Side-chain swaps in a minibinder against a DUF5615 family PIN-like protein

The target was a DUF5615 family PIN-like protein.

Target sequence: MKILLDEMLDASIAEQLCRRGYDAMATQGNAQLQGKQDRELLRGARKLGRLIVTDNVADFARLHRQCLAEGEDHAGIILVSPARYPRSKRTIGIWVEGLTGLLQYHAEASLENTCTWLS

Starting binder sequence: MVRQLIKESYEKALAIVEKYKGKYSAKDHAEAFDELLDLANDFKNDTEEMEANGEKFSDEVYMEVVDAQEFLYALVDSAMNGRPIEDVLQ

All structures and binding changes here were computed, and none was checked by measurement.

The first candidate, F33L+D38E, appeared in the prediction to compromise binding severely relative to the starting baseline. On the binder's second helix, Phe33 had rested against target Ala61, Arg62 and Arg65, and Asp38 had formed a salt bridge with Arg62. The smaller Leu33 reached only Arg65, and Glu38, despite keeping the charge, found no stable partner. Binder Asp34 took over the bridge, but Asn41 left target Ala58, and Met80 gave up a backbone hydrogen bond to Arg65 while gaining contact with Leu79. Both swaps were dropped.

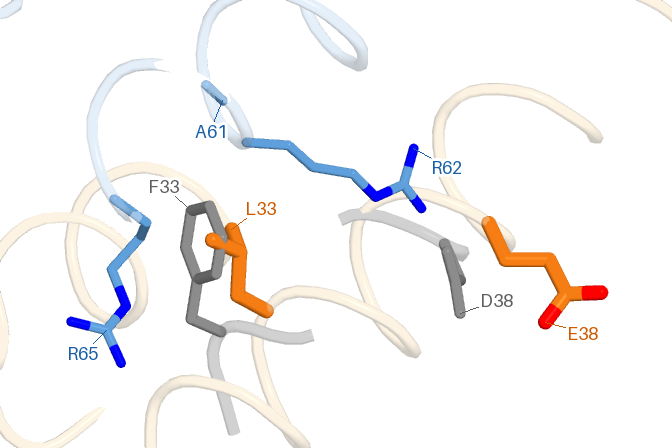
F33L+D38E near target Ala61, Arg62 and Arg65, with old side chains in gray, new ones in orange and target residues in blue. The close-ups each come from a single predicted structure, whose polar contacts are dashed; the text counts only contacts that most of the models share.

Edited by H29A+Y62F+M80Y, the binder was expected to bind much less strongly. His29 had only grazed target Arg65. On the third helix, Tyr62 had hydrogen-bonded to the backbone of target Ala83, while Met80 lay against His64 and Cys115. Phenylalanine lacks tyrosine's hydroxyl, and a rigid ring at 80 might fit poorly where methionine could bend. No reliable complex emerged to distinguish these explanations, and the baseline stayed.

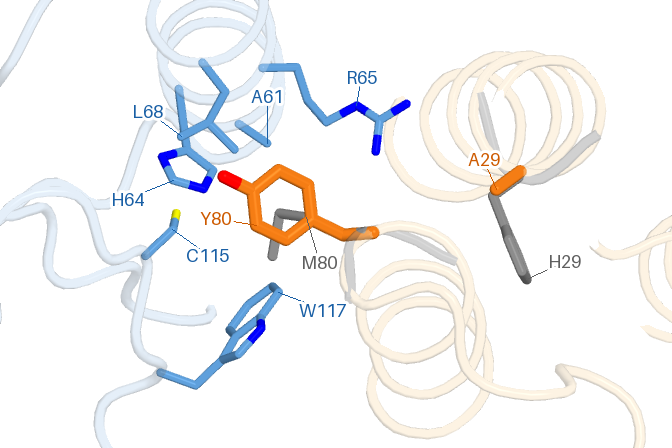
M80Y and H29A laid onto the earlier design's pose, with target Ala61, His64, Arg65, Leu68, Cys115 and Trp117.

Next came L5V, with a predicted outcome of essentially no change in affinity. Position 5 sat on the binder's first helix, and neither leucine nor the shorter valine made lasting contact with the target, which probably explained the indifference. Leu5 was retained.

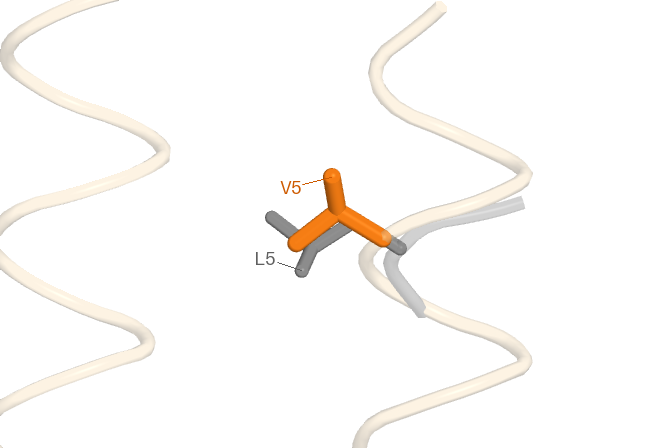
L5V, with no target residue close enough to be drawn.

The computed affinity of F33M+N41E+Y73K showed a steep decline from the baseline. Binder Tyr73 had spanned target Val57, Ser81, Pro82 and Trp117, a largely nonpolar patch that suits a broad ring better than a charged lysine. The candidate also removed the Phe33 ring and lengthened the residue beside target Ala58. It could not be placed on the target with confidence, so no one swap could be blamed, and it was discarded.

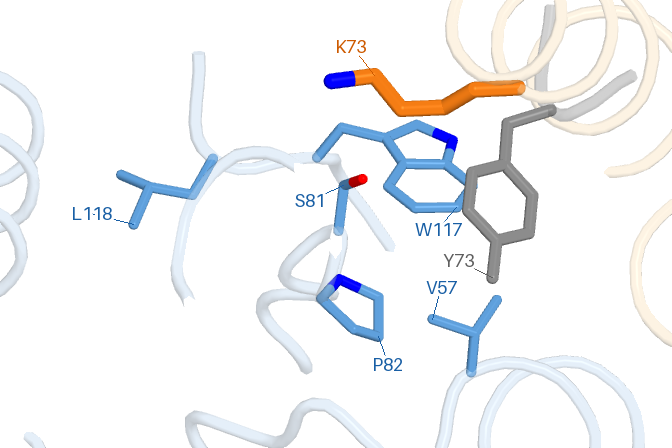
Y73K with target Val57, Ser81, Pro82, Trp117 and Leu118.

N41D+Y62H was predicted to be affinity-enhancing. Asp41, nearly the same shape as asparagine but negatively charged, kept the contact with target Ala58. His62 lost the tyrosine's hydrogen bond and only brushed Ala83. Binder Glu70 also lost its hydrogen bond to target Ser81, and Tyr73 its contact with Pro82. The added charge may have suited this arginine-rich face, but the contacts did not explain the gain. The pair became the new baseline.

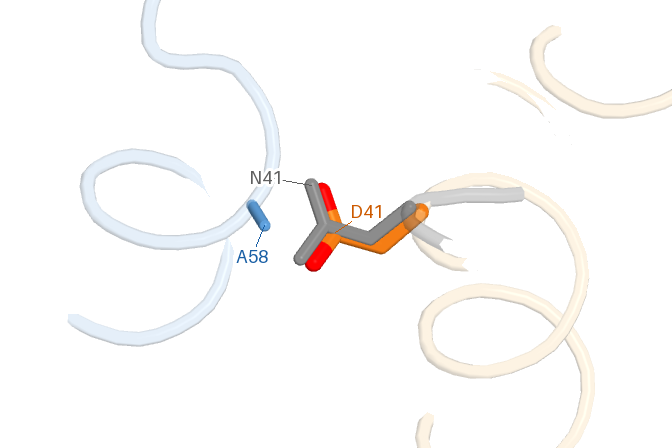
N41D beside target Ala58.

With F33M+D34K+D38F, the modelled binder held the target far more loosely. Asp34 had no regular partner, but Asp38 had paired with target Arg62, and Phe33 had leaned on the same arginine. Removing two acids and adding a lysine plausibly made this stretch unwelcoming to a positive residue, and the ring at 33 went too. The binding position was left uncertain, and the baseline was unchanged.

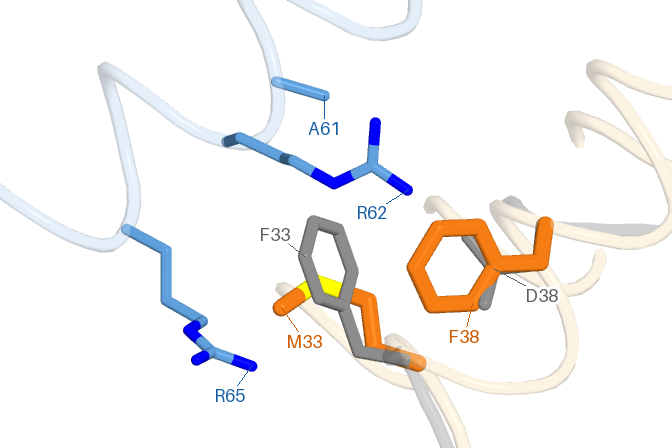
F33M and D38F laid onto the earlier design's pose, with target Ala61, Arg62 and Arg65.

In the calculations, L37Y+V66E appeared to weaken binding sharply. Binder Leu37 had nestled against target Ala58, Ala61 and Arg62, and Val66 against Ala83. Tyrosine may have been too large to sit so close to the target helix, and glutamate put a charge where a small nonpolar group had met an alanine. With no dependable pose, both ideas remained inferences. Neither swap was kept.

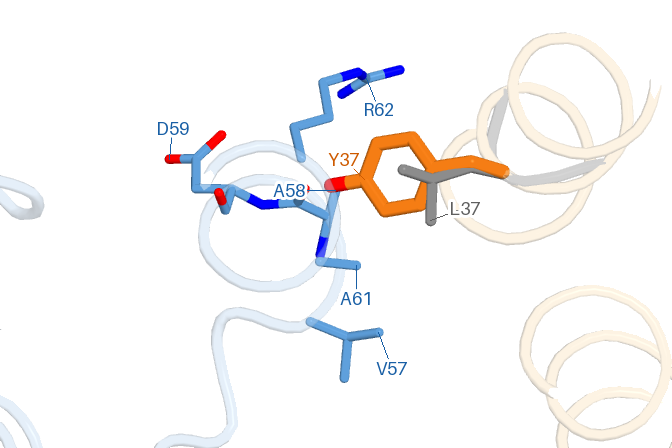
L37Y laid onto the earlier design's pose, with target Val57, Ala58, Asp59, Ala61 and Arg62.

After L37E+D38N+K44R, binding was expected to be much weaker. Glu37 replaced a hydrocarbon side chain facing two target alanines, Asn38 removed the charge that had paired with Arg62, and Arg44 enlarged the tip of the residue lying on target Pro82. The acid at 37 apparently did not make up for the one lost at 38, although no trustworthy complex was available to show why. The candidate was set aside.

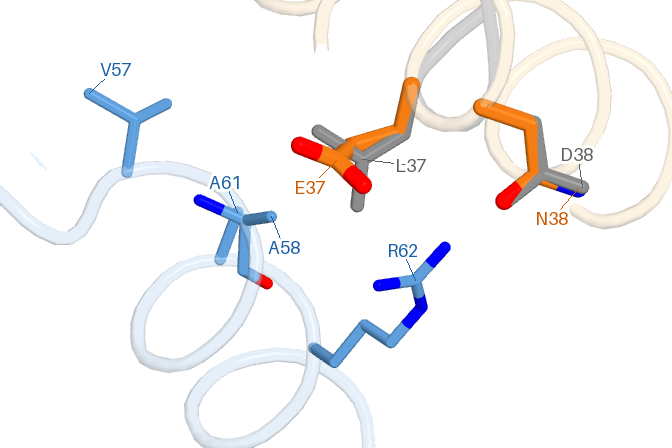
L37E and D38N laid onto the earlier design's pose, with target Val57, Ala58, Ala61 and Arg62.

For E48Q, the predicted outcome was a gain of affinity. This second-helix position lay at the rim of the interface, where glutamate and glutamine alike just skimmed target Pro82. The swap removed a charge with little change in size, which may have helped next to a nonpolar proline, but no new contact accounted for the result. Gln48 joined the baseline.

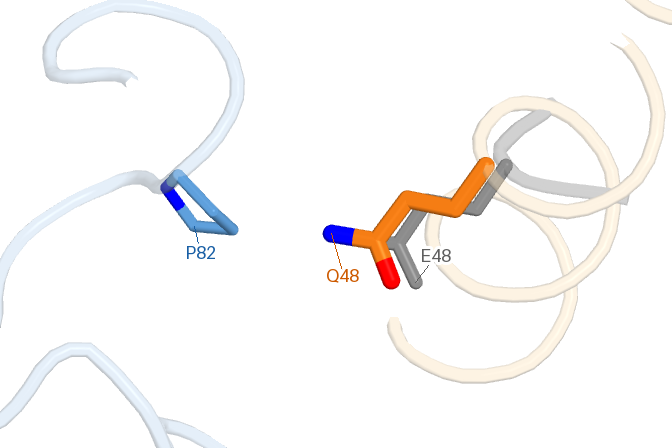
E48Q near target Pro82.

Modelled affinity for L37I+E51L+H62Y showed an improvement over the baseline. Ile37 touched only target Ala58, where leucine had also reached Ala61 and Arg62, and position 51 had no sustained target contact before or after. The restored Tyr62 hydrogen-bonded to the backbone of target Ala83 and also lay against that residue, while binder Val66 gained contact with Arg84. A closer fit to this target loop was a plausible cause, though no swap was isolated. All three were carried forward.

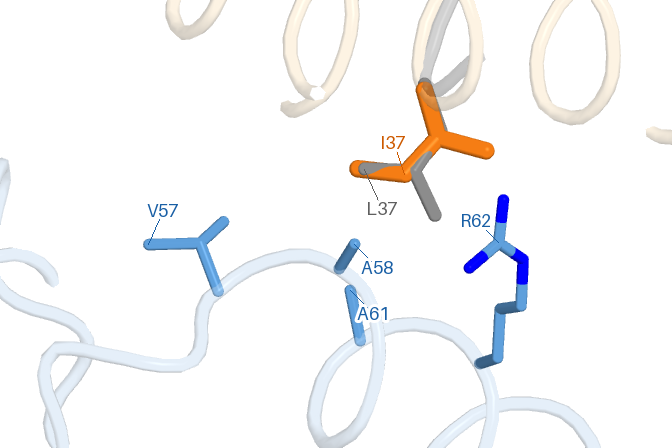
L37I with target Val57, Ala58, Ala61 and Arg62.

F33T+Q69M+M80L was computed to be strongly affinity-reducing. In the baseline, Met80 reached target Ala61, His64, Arg65 and Cys115, sharing Ala61 and Arg65 with Phe33, while Gln69 lay on Ala83. Small threonine and shorter, branched leucine probably left the shared patch poorly covered, and methionine removed the polar tip at 69. The model offered no convincing placement, and the swaps were dropped.

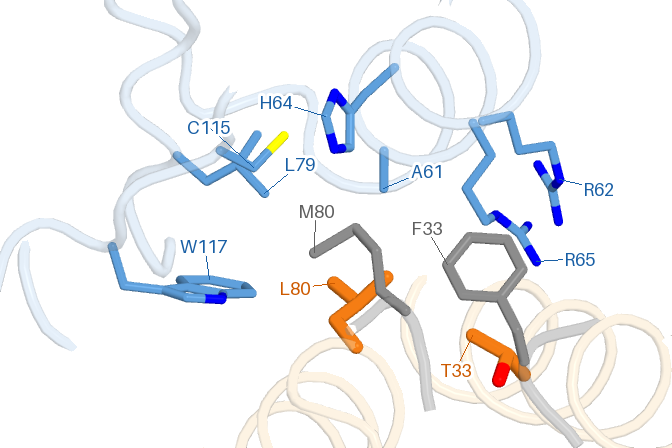
M80L and F33T with target Ala61, Arg62, His64, Arg65, Leu79, Cys115 and Trp117.

With F33W alone, the binder was predicted to bind far more loosely. Trp33 still touched target Ala61, Arg62 and Arg65, but binder Met80 lost Ala61, His64 and Cys115. The larger ring system seemed to keep its own contacts at its neighbour's expense, suggesting that positions 33 and 80 had to fit this patch together. Phe33 stayed.

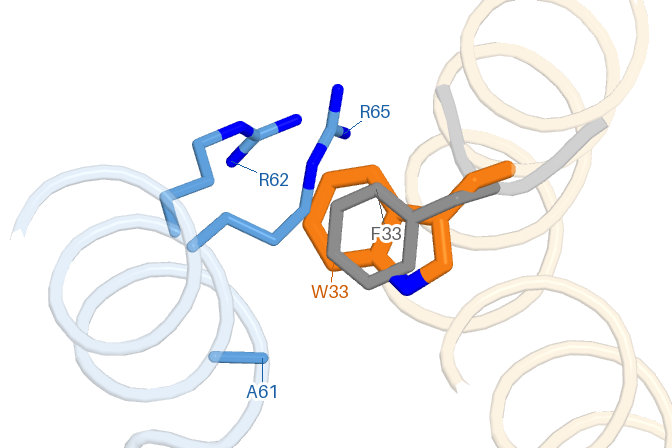
F33W against target Ala61, Arg62 and Arg65.

The prediction for F33H+Q48D+Q69N pointed to badly compromised binding. Histidine offered a smaller, more polar ring to the target's Ala61 and flanking arginines. Asp48 brought a negative charge back near target Pro82, and Asn69 shortened the side chain that had reached Ala83. Any of these might have contributed, but the complex was too uncertain to tell. The baseline held.

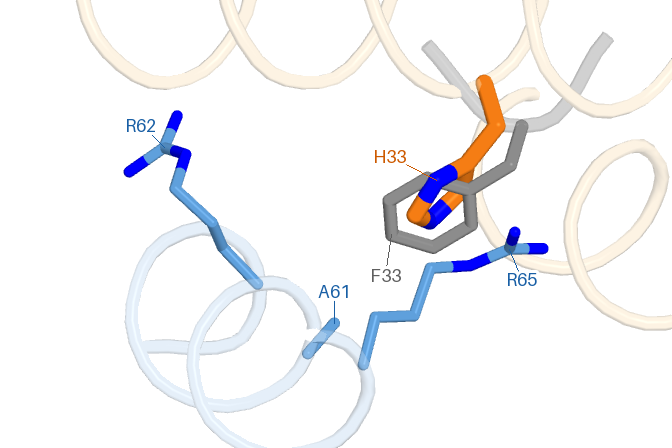
F33H with target Ala61, Arg62 and Arg65.

Carrying D38E+Q69T+M80T, the binder was expected to engage the target much less strongly. Threonine was probably too short to span target Ala61 to Cys115 as Met80 had, and it also cut the reach from position 69 toward Ala83. Glu38 had already missed the Arg62 salt bridge in the first candidate, though here there was no credible pose to inspect. None of the swaps was adopted.

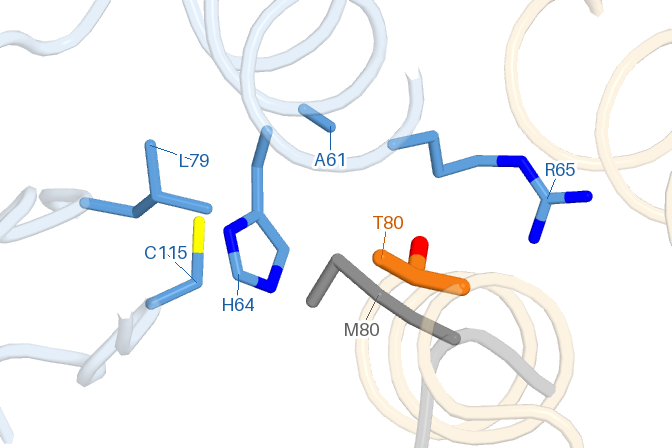
M80T with target Ala61, His64, Arg65, Leu79 and Cys115.

For D77W, the computed outcome was a large loss of affinity. Asp77, on the third helix, had both touched and hydrogen-bonded to Trp117 on a target strand. Trp77 kept the touch and added Cys115, but the hydrogen bond disappeared. Farther along the binder helix, Tyr62 no longer lay against target Ala83, nor Val66 against Arg84. The extra bulk may have shifted the helix as well as removing a specific polar interaction. Asp77 was retained.

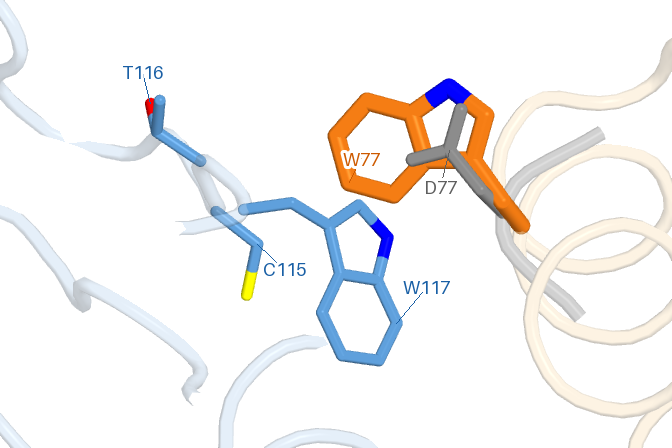
D77W with target Cys115, Thr116 and Trp117.

The modelled affinity of D41Y+K44F fell well below the baseline. The two rings met the same target residues as their predecessors, Ala58 for position 41 and Pro82 for 44. Binder Met80 regained its backbone hydrogen bond to target Arg65, but Tyr62 lost its close fit against Ala83. Larger side chains thus found no new partners, and their bulk or the removal of two charges may have unsettled the fit. The pair was dropped.

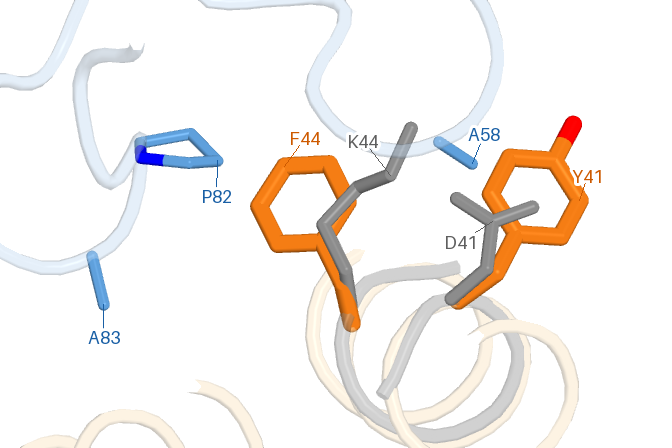
K44F and D41Y with target Ala58, Pro82 and Ala83.

F33Y+M80L was predicted to reduce affinity greatly. Both swaps were chemically modest, an added hydroxyl and an exchange of nonpolar side chains, but both fell on the binder residues sharing target Ala61 and Arg65. No well-defined complex resulted. This fitted the idea of a patch sensitive to shape, without showing which swap mattered, and the baseline remained.

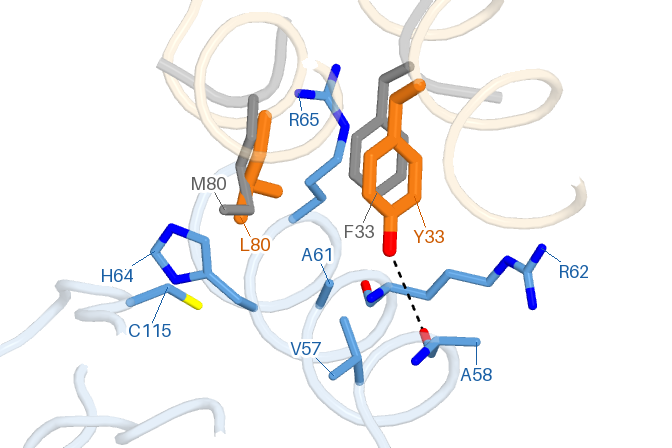
M80L and F33Y with target Val57, Ala58, Ala61, Arg62, His64, Arg65 and Cys115.

With Q69F, the modelled binder held the target much more loosely. Phe69 touched target Ala83 just as glutamine had, but binder Tyr62 no longer lay against Ala83 and Val66 lost Arg84. These contacts had also disappeared with D77W, so a bulky ring may again have nudged the third helix away from the loop. Gln69 stayed.

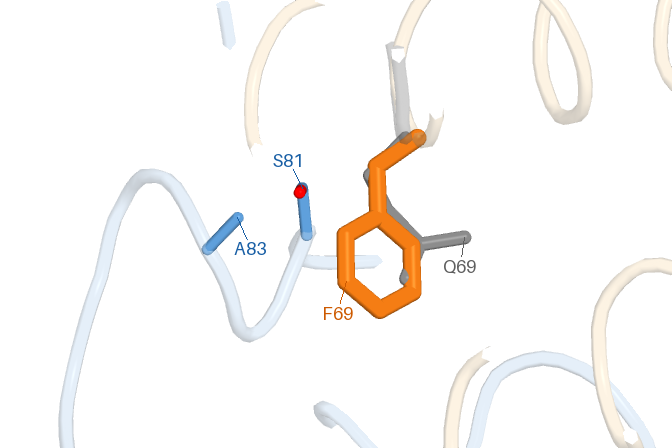
Q69F with target Ser81 and Ala83.

The best design overall was the baseline reached with L37I+E51L+H62Y. It differed from the start by L37I+N41D+E48Q+E51L, position 62 having returned to tyrosine. It was predicted to bind far better than the starting binder, with a confidently modelled interface.

Final binder sequence: MVRQLIKESYEKALAIVEKYKGKYSAKDHAEAFDELIDLADDFKNDTQEMLANGEKFSDEVYMEVVDAQEFLYALVDSAMNGRPIEDVLQ

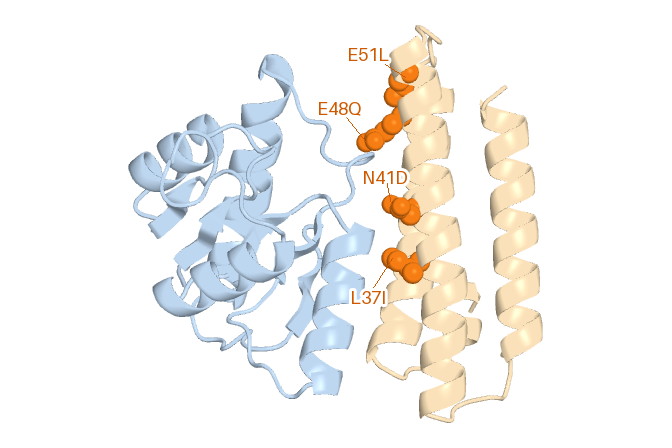
The whole final complex, with the target in pale blue, the binder in pale orange and side chains that differ from the start as orange spheres.

Against the target helix running through Ala58 to Arg65, the predictions favored a closely fitted set of binder residues. Phe33 covered Ala61, Arg62 and Arg65, flexible Met80 extended that cover to His64 and Cys115, and short, acidic Asp38 paired with Arg62. Every candidate that altered one of these three fared far worse, though only F33W was tested alone. Facing Ala58, the favored designs had aliphatic leucine or isoleucine at 37 and compact aspartate at 41.

Along the target loop from Ser81 to Arg84, the predictions favored keeping binder Lys44 on Pro82, with neutral Gln48 nearby, and Val66 and Gln69 on Ala83. Tyrosine at 62 supplied a hydrogen bond to the Ala83 backbone, although histidine also appeared in an improved candidate. Binder Tyr73 provided a broad ring across target Val57, Ser81, Pro82 and Trp117, and Asp77 a small hydrogen-bond acceptor for Trp117.

The predictions most clearly disfavored extra aromatic bulk at binder positions 33, 69 and 77, where the new ring touched the target but neighbouring contacts were lost. Combined swaps also argued, less decisively, against rings at 37, 41 and 44, charges at 37, 66 and 73, and shorter side chains at 33 and 80. The computed gains came with modest swaps that left Phe33, Asp38, Tyr73, Asp77 and Met80 in place.